Biochemist: The target is the KINB signaling pathway activation protein: MNNVASFSEKRREKQLTYERKLLRNLSIDELRKSVLRHMKTVGVGIFGEDGLEEACFDIAIEAYLNGGEYSRFILYGETLAMIKERCYEDRSHFINTLYNFWLYWDYGQKLIEEKPTYEACEIFVNHWWSRGFKEGEQRYKLRLH

The starting antibody Fv, numbered sequentially along each chain, is: VH: QVQLQESGPGLVKPSETLSLTCTVSGFSADTYDWHWVRQAPGKGLEWLGVIYPLERTTYNTPFTSRLTISVDTSKNQFSLKLSSVTAADTAVYYCARLDEPYDDHWGQGTLVTVSS VL: EIVLTQSPDFQSVTPKEKVTITCRASQSVPEFLHWYQQKPDQSPKLLIKHISESVSGIPSRFSGSGSGTDFTLTINSLEAEDAATYYCQQDFSLRLTFGQGTKLEIK

The predicted pose of the binder on its target:
Amino acid sequence: MNNVASFSEKRREKQLTYERKLLRNLSIDELRKSVLRHMKTVGVGIFGEDGLEEACFDIAIEAYLNGGEYSRFILYGETLAMIKERCYEDRSHFINTLYNFWLYWDYGQKLIEEKPTYEACEIFVNHWWSRGFKEGEQRYKLRLH
Amino acid sequence: QVQLQESGPGLVKPSETLSLTCTVSGFSADTYDWHWVRQAPGKGLEWLGVIYPLERTTYNTPFTSRLTISVDTSKNQFSLKLSSVTAADTAVYYCARLDEPYDDHWGQGTLVTVSS
Amino acid sequence: EIVLTQSPDFQSVTPKEKVTITCRASQSVPEFLHWYQQKPDQSPKLLIKHISESVSGIPSRFSGSGSGTDFTLTINSLEAEDAATYYCQQDFSLRLTFGQGTKLEIK
Repeated sequence: MNNVASFSEKRREKQLTYERKLLRNLSIDELRKSVLRHMKTVGVGIFGEDGLEEACFDIAIEAYLNGGEYSRFILYGETLAMIKERCYEDRSHFINTLYNFWLYWDYGQKLIEEKPTYEACEIFVNHWWSRGFKEGEQRYKLRLH
Repeated sequence: QVQLQESGPGLVKPSETLSLTCTVSGFSADTYDWHWVRQAPGKGLEWLGVIYPLERTTYNTPFTSRLTISVDTSKNQFSLKLSSVTAADTAVYYCARLDEPYDDHWGQGTLVTVSS
Repeated sequence: EIVLTQSPDFQSVTPKEKVTITCRASQSVPEFLHWYQQKPDQSPKLLIKHISESVSGIPSRFSGSGSGTDFTLTINSLEAEDAATYYCQQDFSLRLTFGQGTKLEIK
């Protein structure tokens, strides 16, 4: 019998429980306002498109959960600068995924925005990553008491 | 209690660098967007720039060549440096947190006079 | 740059009267239009967020309305303590801007 499978199942359940707790503090209204504010530079007339808005929500939620996961490195004594380096590939993946989706969507409407669009994606992803990090950090501090 | 407090020299000579620090209490300086806003005597509010978490910055266009905003997480502070100042840079300088939906926070402001 | 133009620049008003201040944006700012009050020698204070959303601790006589590019701050029964300068502010752009301000004085 392989204990590796049982150990992996327990780790996944603990991760899912943690993610549910982080998501309790996530407001759909805040997500919508954030998408409207940060994604306005994607193009004319995109506001209110279900497909693009949902993709932005998915990325925001992934970034939020990722930030919450990485916040535990505070317990290991790491600085934010060290944690920033650890999460670089994950954050870059979220940013590039959103930017490439945005380019694909914008190309279909024959409206292309360049550098400010990538900057907006970067700010959006980092905003939600930091929100998750803050929530995760607060949660870990409470558990240490 | 959340507090922001500006500090720095009240008098700066023309062509020199204006340097201000905002000390944050009640919040971590590395998890919010932090803004600098100034107000020349008798004039309106002028947004200068913001530092985001993970130290990304955005500056108001006229200041992009002269302005630096930075954060020191070990001291829970963020800072403004404005190079090559002139009398037109005389103003009250505010540090602020503006992006929270229900709790804007402003420092008391500090007057910086640029004079020979 | 999104320019916000307020009207009027200055208004002298009688207590208990209704006061309106307008803000026009040079381009659409959807719901990202906010109002601030600044009393003499004080820091600005948020009055209304997202066009019309109330802010905790702000008297109900302050209300906001508008859409797109045209916005209004209303004070429904002016009090003496409302003598201040009022600013609209947008954060739809990555570069925030303020209106030029509207100064209210009490007659």

Structural biologist: None of these binders has been made or tested, so the structures and binding effects are all predictions.

Biochemist: Heavy T31, in CDR-H1, has no steady contact with the target. Is the T31L mutant a stronger binder?

Structural biologist: Yes, it's predicted to be far stronger, and it becomes the baseline. Leucine nestles against target L80, S130, F133 and K134, with a backbone hydrogen bond to K134. Heavy Y32 loses its hydrogen bond to that lysine, while heavy D30 gains a salt bridge to target K84. The leucine probably fills an unused, partly hydrophobic patch.

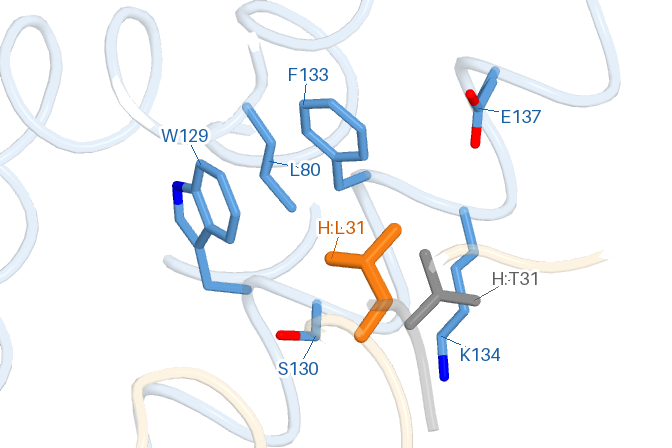
Heavy T31L, with the old side chain gray, the new one orange, and target residues including L80, S130, F133 and K134 blue. Each close-up shows one of several predicted models, with close polar atoms joined by dashes; only those that persist from model to model count as bonds in the text.

Biochemist: Heavy L54, in CDR-H2, rests against target K84, R91 and N126. Is L54I an upgrade over the baseline?

Structural biologist: No, it's a sideways move in the predictions, so leucine stays. Isoleucine keeps target N126 but trades the others for E122 and I123, apparently an even exchange.

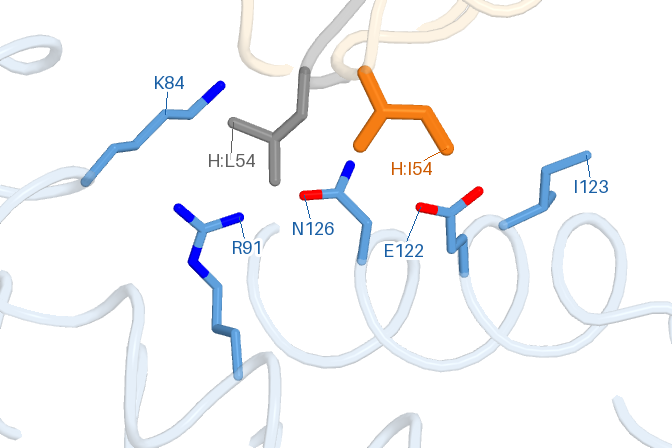
Heavy L54I with target K84, R91, E122, I123 and N126.

Biochemist: Heavy D30, in CDR-H1, touches target L80 and pairs with K84. After D30Y, does the antibody bind more or less avidly?

Structural biologist: Apparently neither; predicted binding is unchanged, and aspartate stays. Tyrosine lies against target L80 and F133 and hydrogen-bonds to E137, which may offset the lost salt bridge.

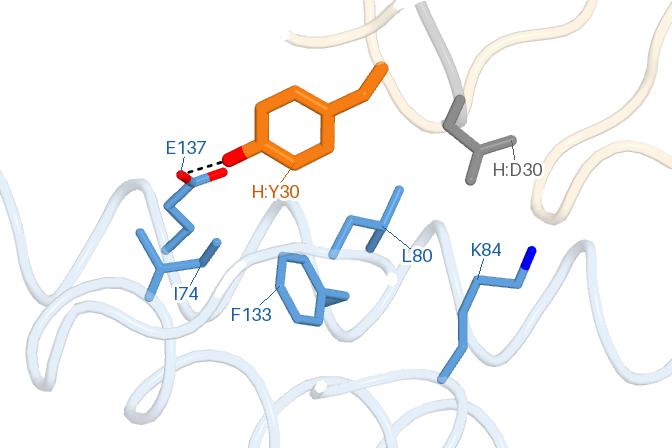
Heavy D30Y with target L80, K84, F133 and E137.

Biochemist: Does replacing that same aspartate with lysine, heavy D30K, make a better or a worse binder?

Structural biologist: A far worse one, by prediction, so it's dropped. No reliable bound structure emerges, leaving its contacts unknown. My inference is that a positive charge here repels target K84.

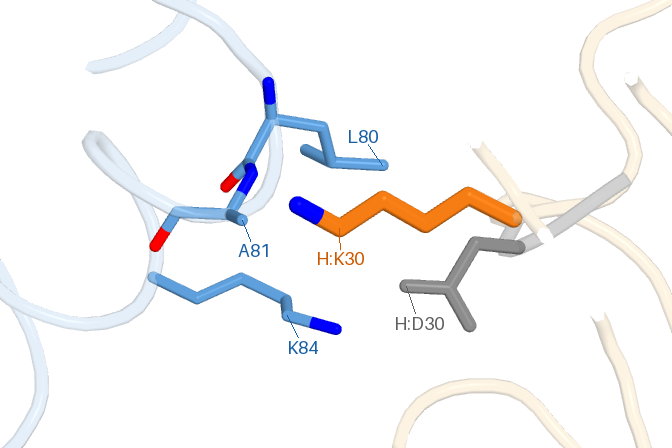
Heavy D30K laid onto the baseline's pose, with target L80, A81 and K84.

Biochemist: Heavy L31 sits against target L80, S130, F133 and K134. Is the L31V mutant a stronger binder?

Structural biologist: No, it's predicted to be much weaker, so leucine remains. Valine reaches only target F133, and heavy D30 loses its salt bridge. Being hydrophobic seems insufficient here without leucine's reach.

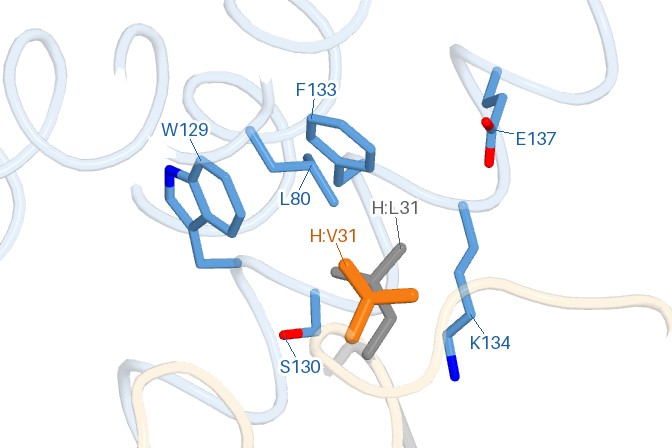
Heavy L31V with target L80, S130, F133 and K134.

Biochemist: Heavy P53, in CDR-H2, leans on target S130. Is P53L an upgrade?

Structural biologist: No, it's a predicted downgrade, and proline is kept. Leucine still meets target S130, so the local contacts don't explain it. Perhaps proline's ring helps hold the loop in shape.

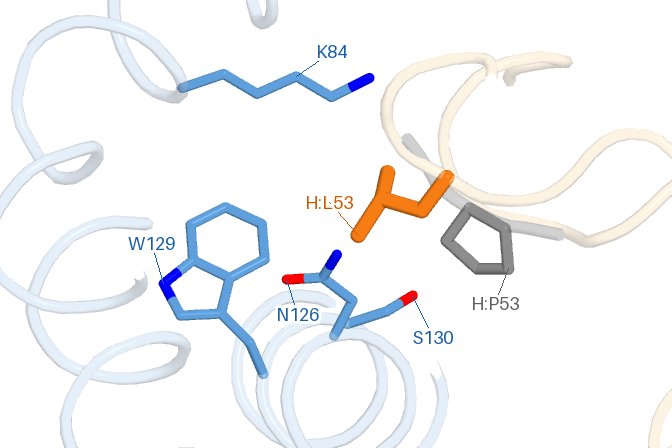
Heavy P53L with target K84, N126, W129 and S130.

Biochemist: Heavy Y32, in CDR-H1, lies along target K134. After Y32L, is binding more or less avid?

Structural biologist: Less avid, the predictions suggest, so tyrosine stays. Leucine still touches target K134, but heavy L31 loses its backbone hydrogen bond to that residue. A flat aromatic ring may support the lysine and the loop better.

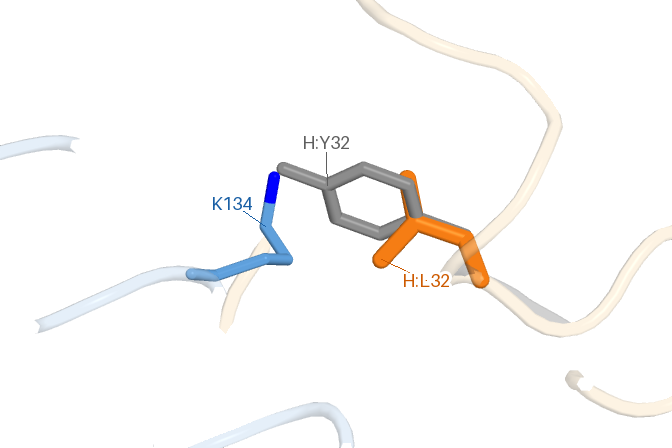
Heavy Y32L with target K134.

Biochemist: Take heavy P101R, light F32Y and light S93L together. Heavy P101, in CDR-H3, contacts target R131. Light F32, in CDR-L1, covers target K33, L36 and R37, while light S93, in CDR-L3, only grazes target R37 and K40. Is this a better or a worse binder?

Structural biologist: A worse binder, as modelled, and none of the mutations is kept. Heavy R101 pairs with target E30 but approaches the like-charged R131. Light Y32 hydrogen-bonds to the backbone of target K33 and touches R37, and light L93 merely brushes target K40 and T41. Light E31 and E53 lose their salt bridges to target R32 and K33. Poorer charge matching may contribute, but I can't blame any single mutation.

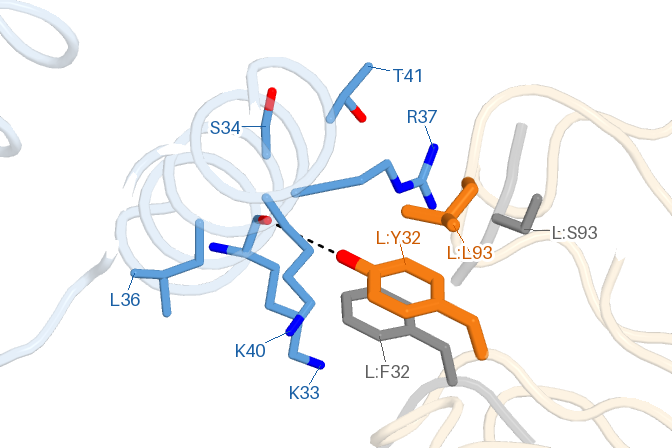
Light F32Y and S93L with target K33, L36, R37, K40 and T41.

Biochemist: Heavy P101L changes only that proline beside target R131. Is this mutant a stronger binder?

Structural biologist: No, its computed binding is far weaker, so proline stays. Leucine contacts target E30 instead, and heavy E100 and light D91 gain salt bridges to target R37. Losing proline's rigidity, or its fit against target R131, may outweigh those gains.

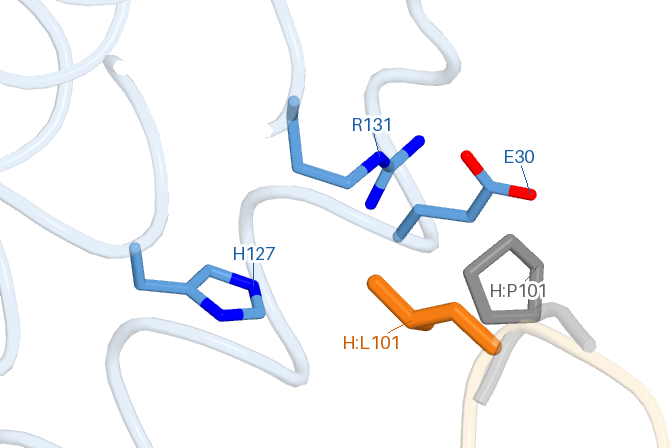
Heavy P101L with target E30, H127 and R131.

Biochemist: Light H50, in CDR-L2, touches target K33. Is H50E an upgrade over the baseline?

Structural biologist: No, it's predicted to be a sideways move, and histidine remains. The glutamate forms a salt bridge with target K33, but light E53 loses its own. The lysine seems simply to change partners.

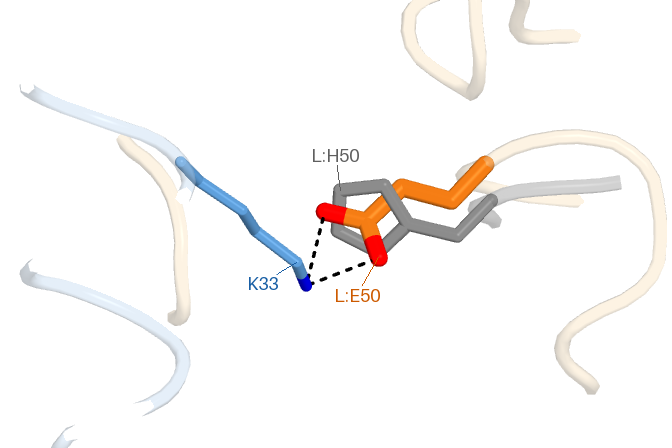
Light H50E with target K33.

Biochemist: Return to heavy L31, on the patch around target L80 and F133. After L31S, does the antibody bind more or less avidly?

Structural biologist: Far less avidly, by prediction, so the baseline holds. There's no trustworthy bound structure to inspect, but a small polar serine probably can't cover that hydrophobic surface.

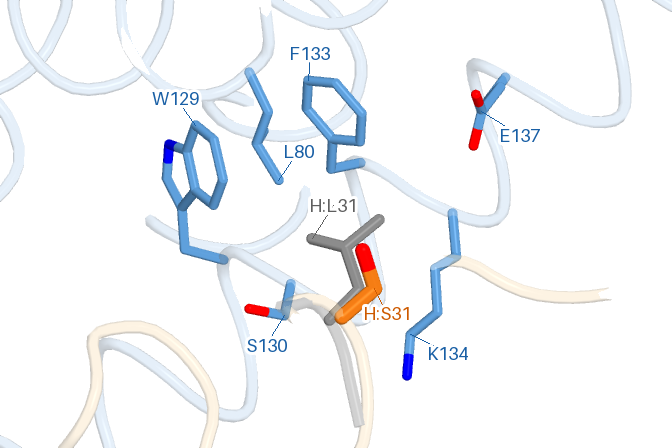
Heavy L31S laid onto the baseline's pose, with target L80, S130, F133 and K134.

Biochemist: Heavy D30 has its contact with target L80 and its salt bridge to K84. Does D30F make a better or a worse binder?

Structural biologist: Neither; predicted binding stays comparable, and aspartate is retained. Phenylalanine touches target L80, while heavy L31 loses that contact. As with tyrosine, the salt bridge appears dispensable when an aromatic ring takes its place.

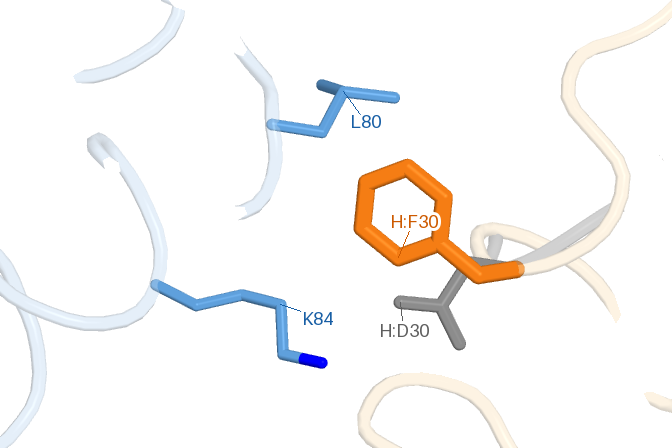
Heavy D30F with target L80 and K84.

Biochemist: Heavy Y52, in CDR-H2, rests on target I123. Is the Y52H mutant a stronger binder?

Structural biologist: Yes, it's predicted to be stronger, and it becomes the baseline. Histidine keeps that contact, and light L94 now meets target I123 too. Light Q27 gains a hydrogen bond to target K40, while light F92 loses its backbone bond there and reaches target I46. The smaller ring may let the light chain settle differently.

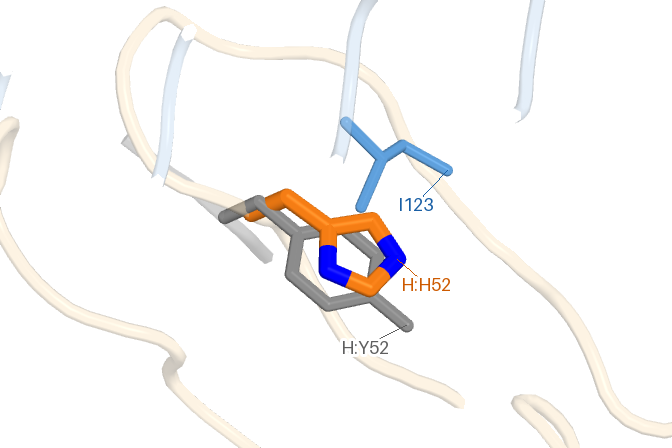
Heavy Y52H with target I123.

Biochemist: Consider light P30Y, F92L and S93G. Light P30, in CDR-L1, touches target I46. In CDR-L3, light F92 contacts target R37, K40 and I46, and light S93 has no consistent partner. Is the combination an upgrade?

Structural biologist: No, it's a sideways move as computed, and it isn't adopted. Light Y30 lies against target L36 and K40, hydrogen-bonding to the lysine as light Q27 lets go. Light L92 keeps only target K40, and light G93 makes a backbone hydrogen bond to target R37. Gains and losses plausibly cancel.

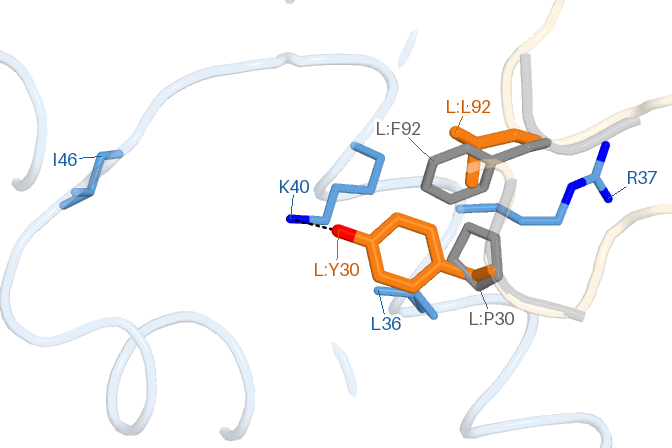
Light F92L and P30Y with target L36, R37, K40 and I46.

Biochemist: Now combine light P30Y and F92L with heavy L54F, replacing the leucine that touches target K84, R91 and N126. Is binding more or less avid?

Structural biologist: More avid, it seems from the predictions, and all three mutations join the baseline. Heavy F54 keeps those neighbors and adds target C87 and W129, while light Y30 and L92 make the contacts just described. Target K134 gains a backbone hydrogen bond with heavy D30 but loses hydrogen bonds with heavy L31 and Y102, and heavy E55 loses a salt bridge to target K84. The larger ring at heavy 54 probably fills its site better, though no mutant isolates that change.

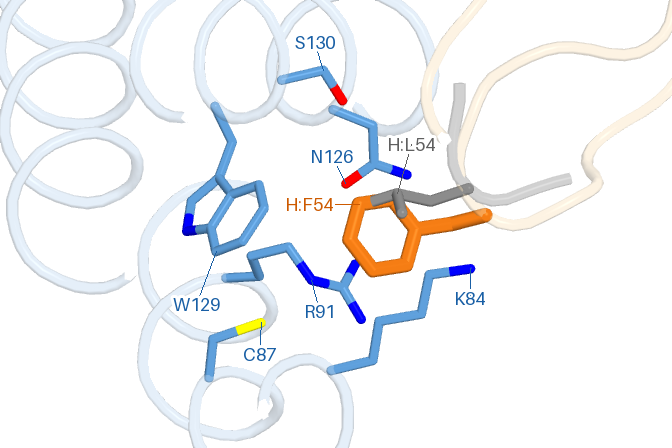
Heavy L54F with target K84, C87, R91, N126 and W129.

Biochemist: Heavy H52 sits on target I123. Does H52R turn this into a better or a worse binder?

Structural biologist: A much worse binder, by prediction, so histidine stays. Arginine leaves target I123 and ends up near R37, where like charges probably repel. Heavy R56 also loses its salt bridge to target E119 and its contact with I123.

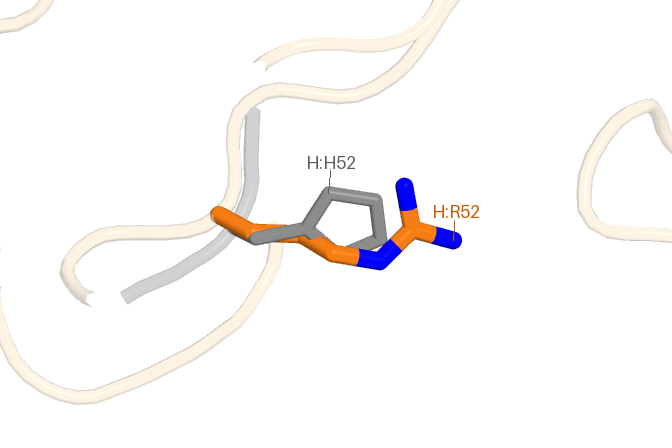
Heavy H52R, with the baseline laid onto the mutant's pose and no target residue close enough to draw.

Biochemist: Which design is best overall?

Structural biologist: The one carrying heavy T31L, Y52H and L54F with light P30Y and F92L. Its interface is confidently modelled, and it's predicted to bind far better than the start: VH: QVQLQESGPGLVKPSETLSLTCTVSGFSADLYDWHWVRQAPGKGLEWLGVIHPFERTTYNTPFTSRLTISVDTSKNQFSLKLSSVTAADTAVYYCARLDEPYDDHWGQGTLVTVSS VL: EIVLTQSPDFQSVTPKEKVTITCRASQSVYEFLHWYQQKPDQSPKLLIKHISESVSGIPSRFSGSGSGTDFTLTINSLEAEDAATYYCQQDLSLRLTFGQGTKLEIK

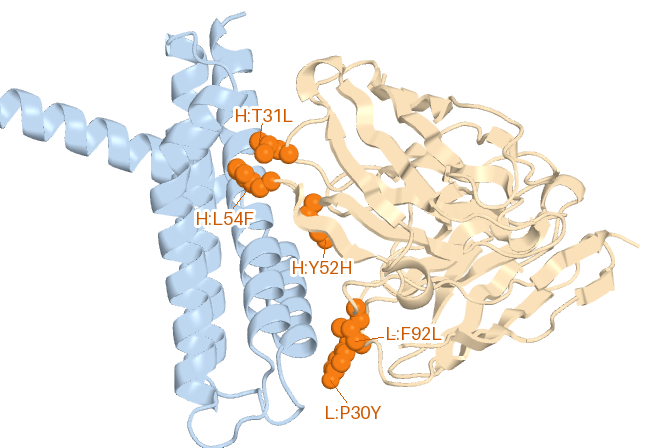
The final complex, with the target pale blue, the antibody pale orange, and side chains that differ from the start as orange spheres.

Biochemist: So what does this target want from a binder?

Structural biologist: The predictions favor well-fitted hydrophobic side chains against its helices: above all leucine at heavy 31, beside target L80 and F133, and probably phenylalanine at heavy 54, reaching target C87 and W129. They also favor tyrosine at heavy 32, histidine at heavy 52, and prolines at heavy 53 and 101. Heavy 30 accepts aspartate or an aromatic ring.

Around these, the best design matches charges: heavy R56 meets target E119 and E122, while light E31, light E53 and heavy E100 pair with target R32 or K33. Light Y30, F32 and L92 cover the stretch around target L36, R37 and K40, though their separate contributions are unresolved.

The predictions argue against short side chains at heavy 31, leucine in place of those prolines, and positive charges near target K84 or R37. And a new salt bridge seems to add little when it only displaces an existing one.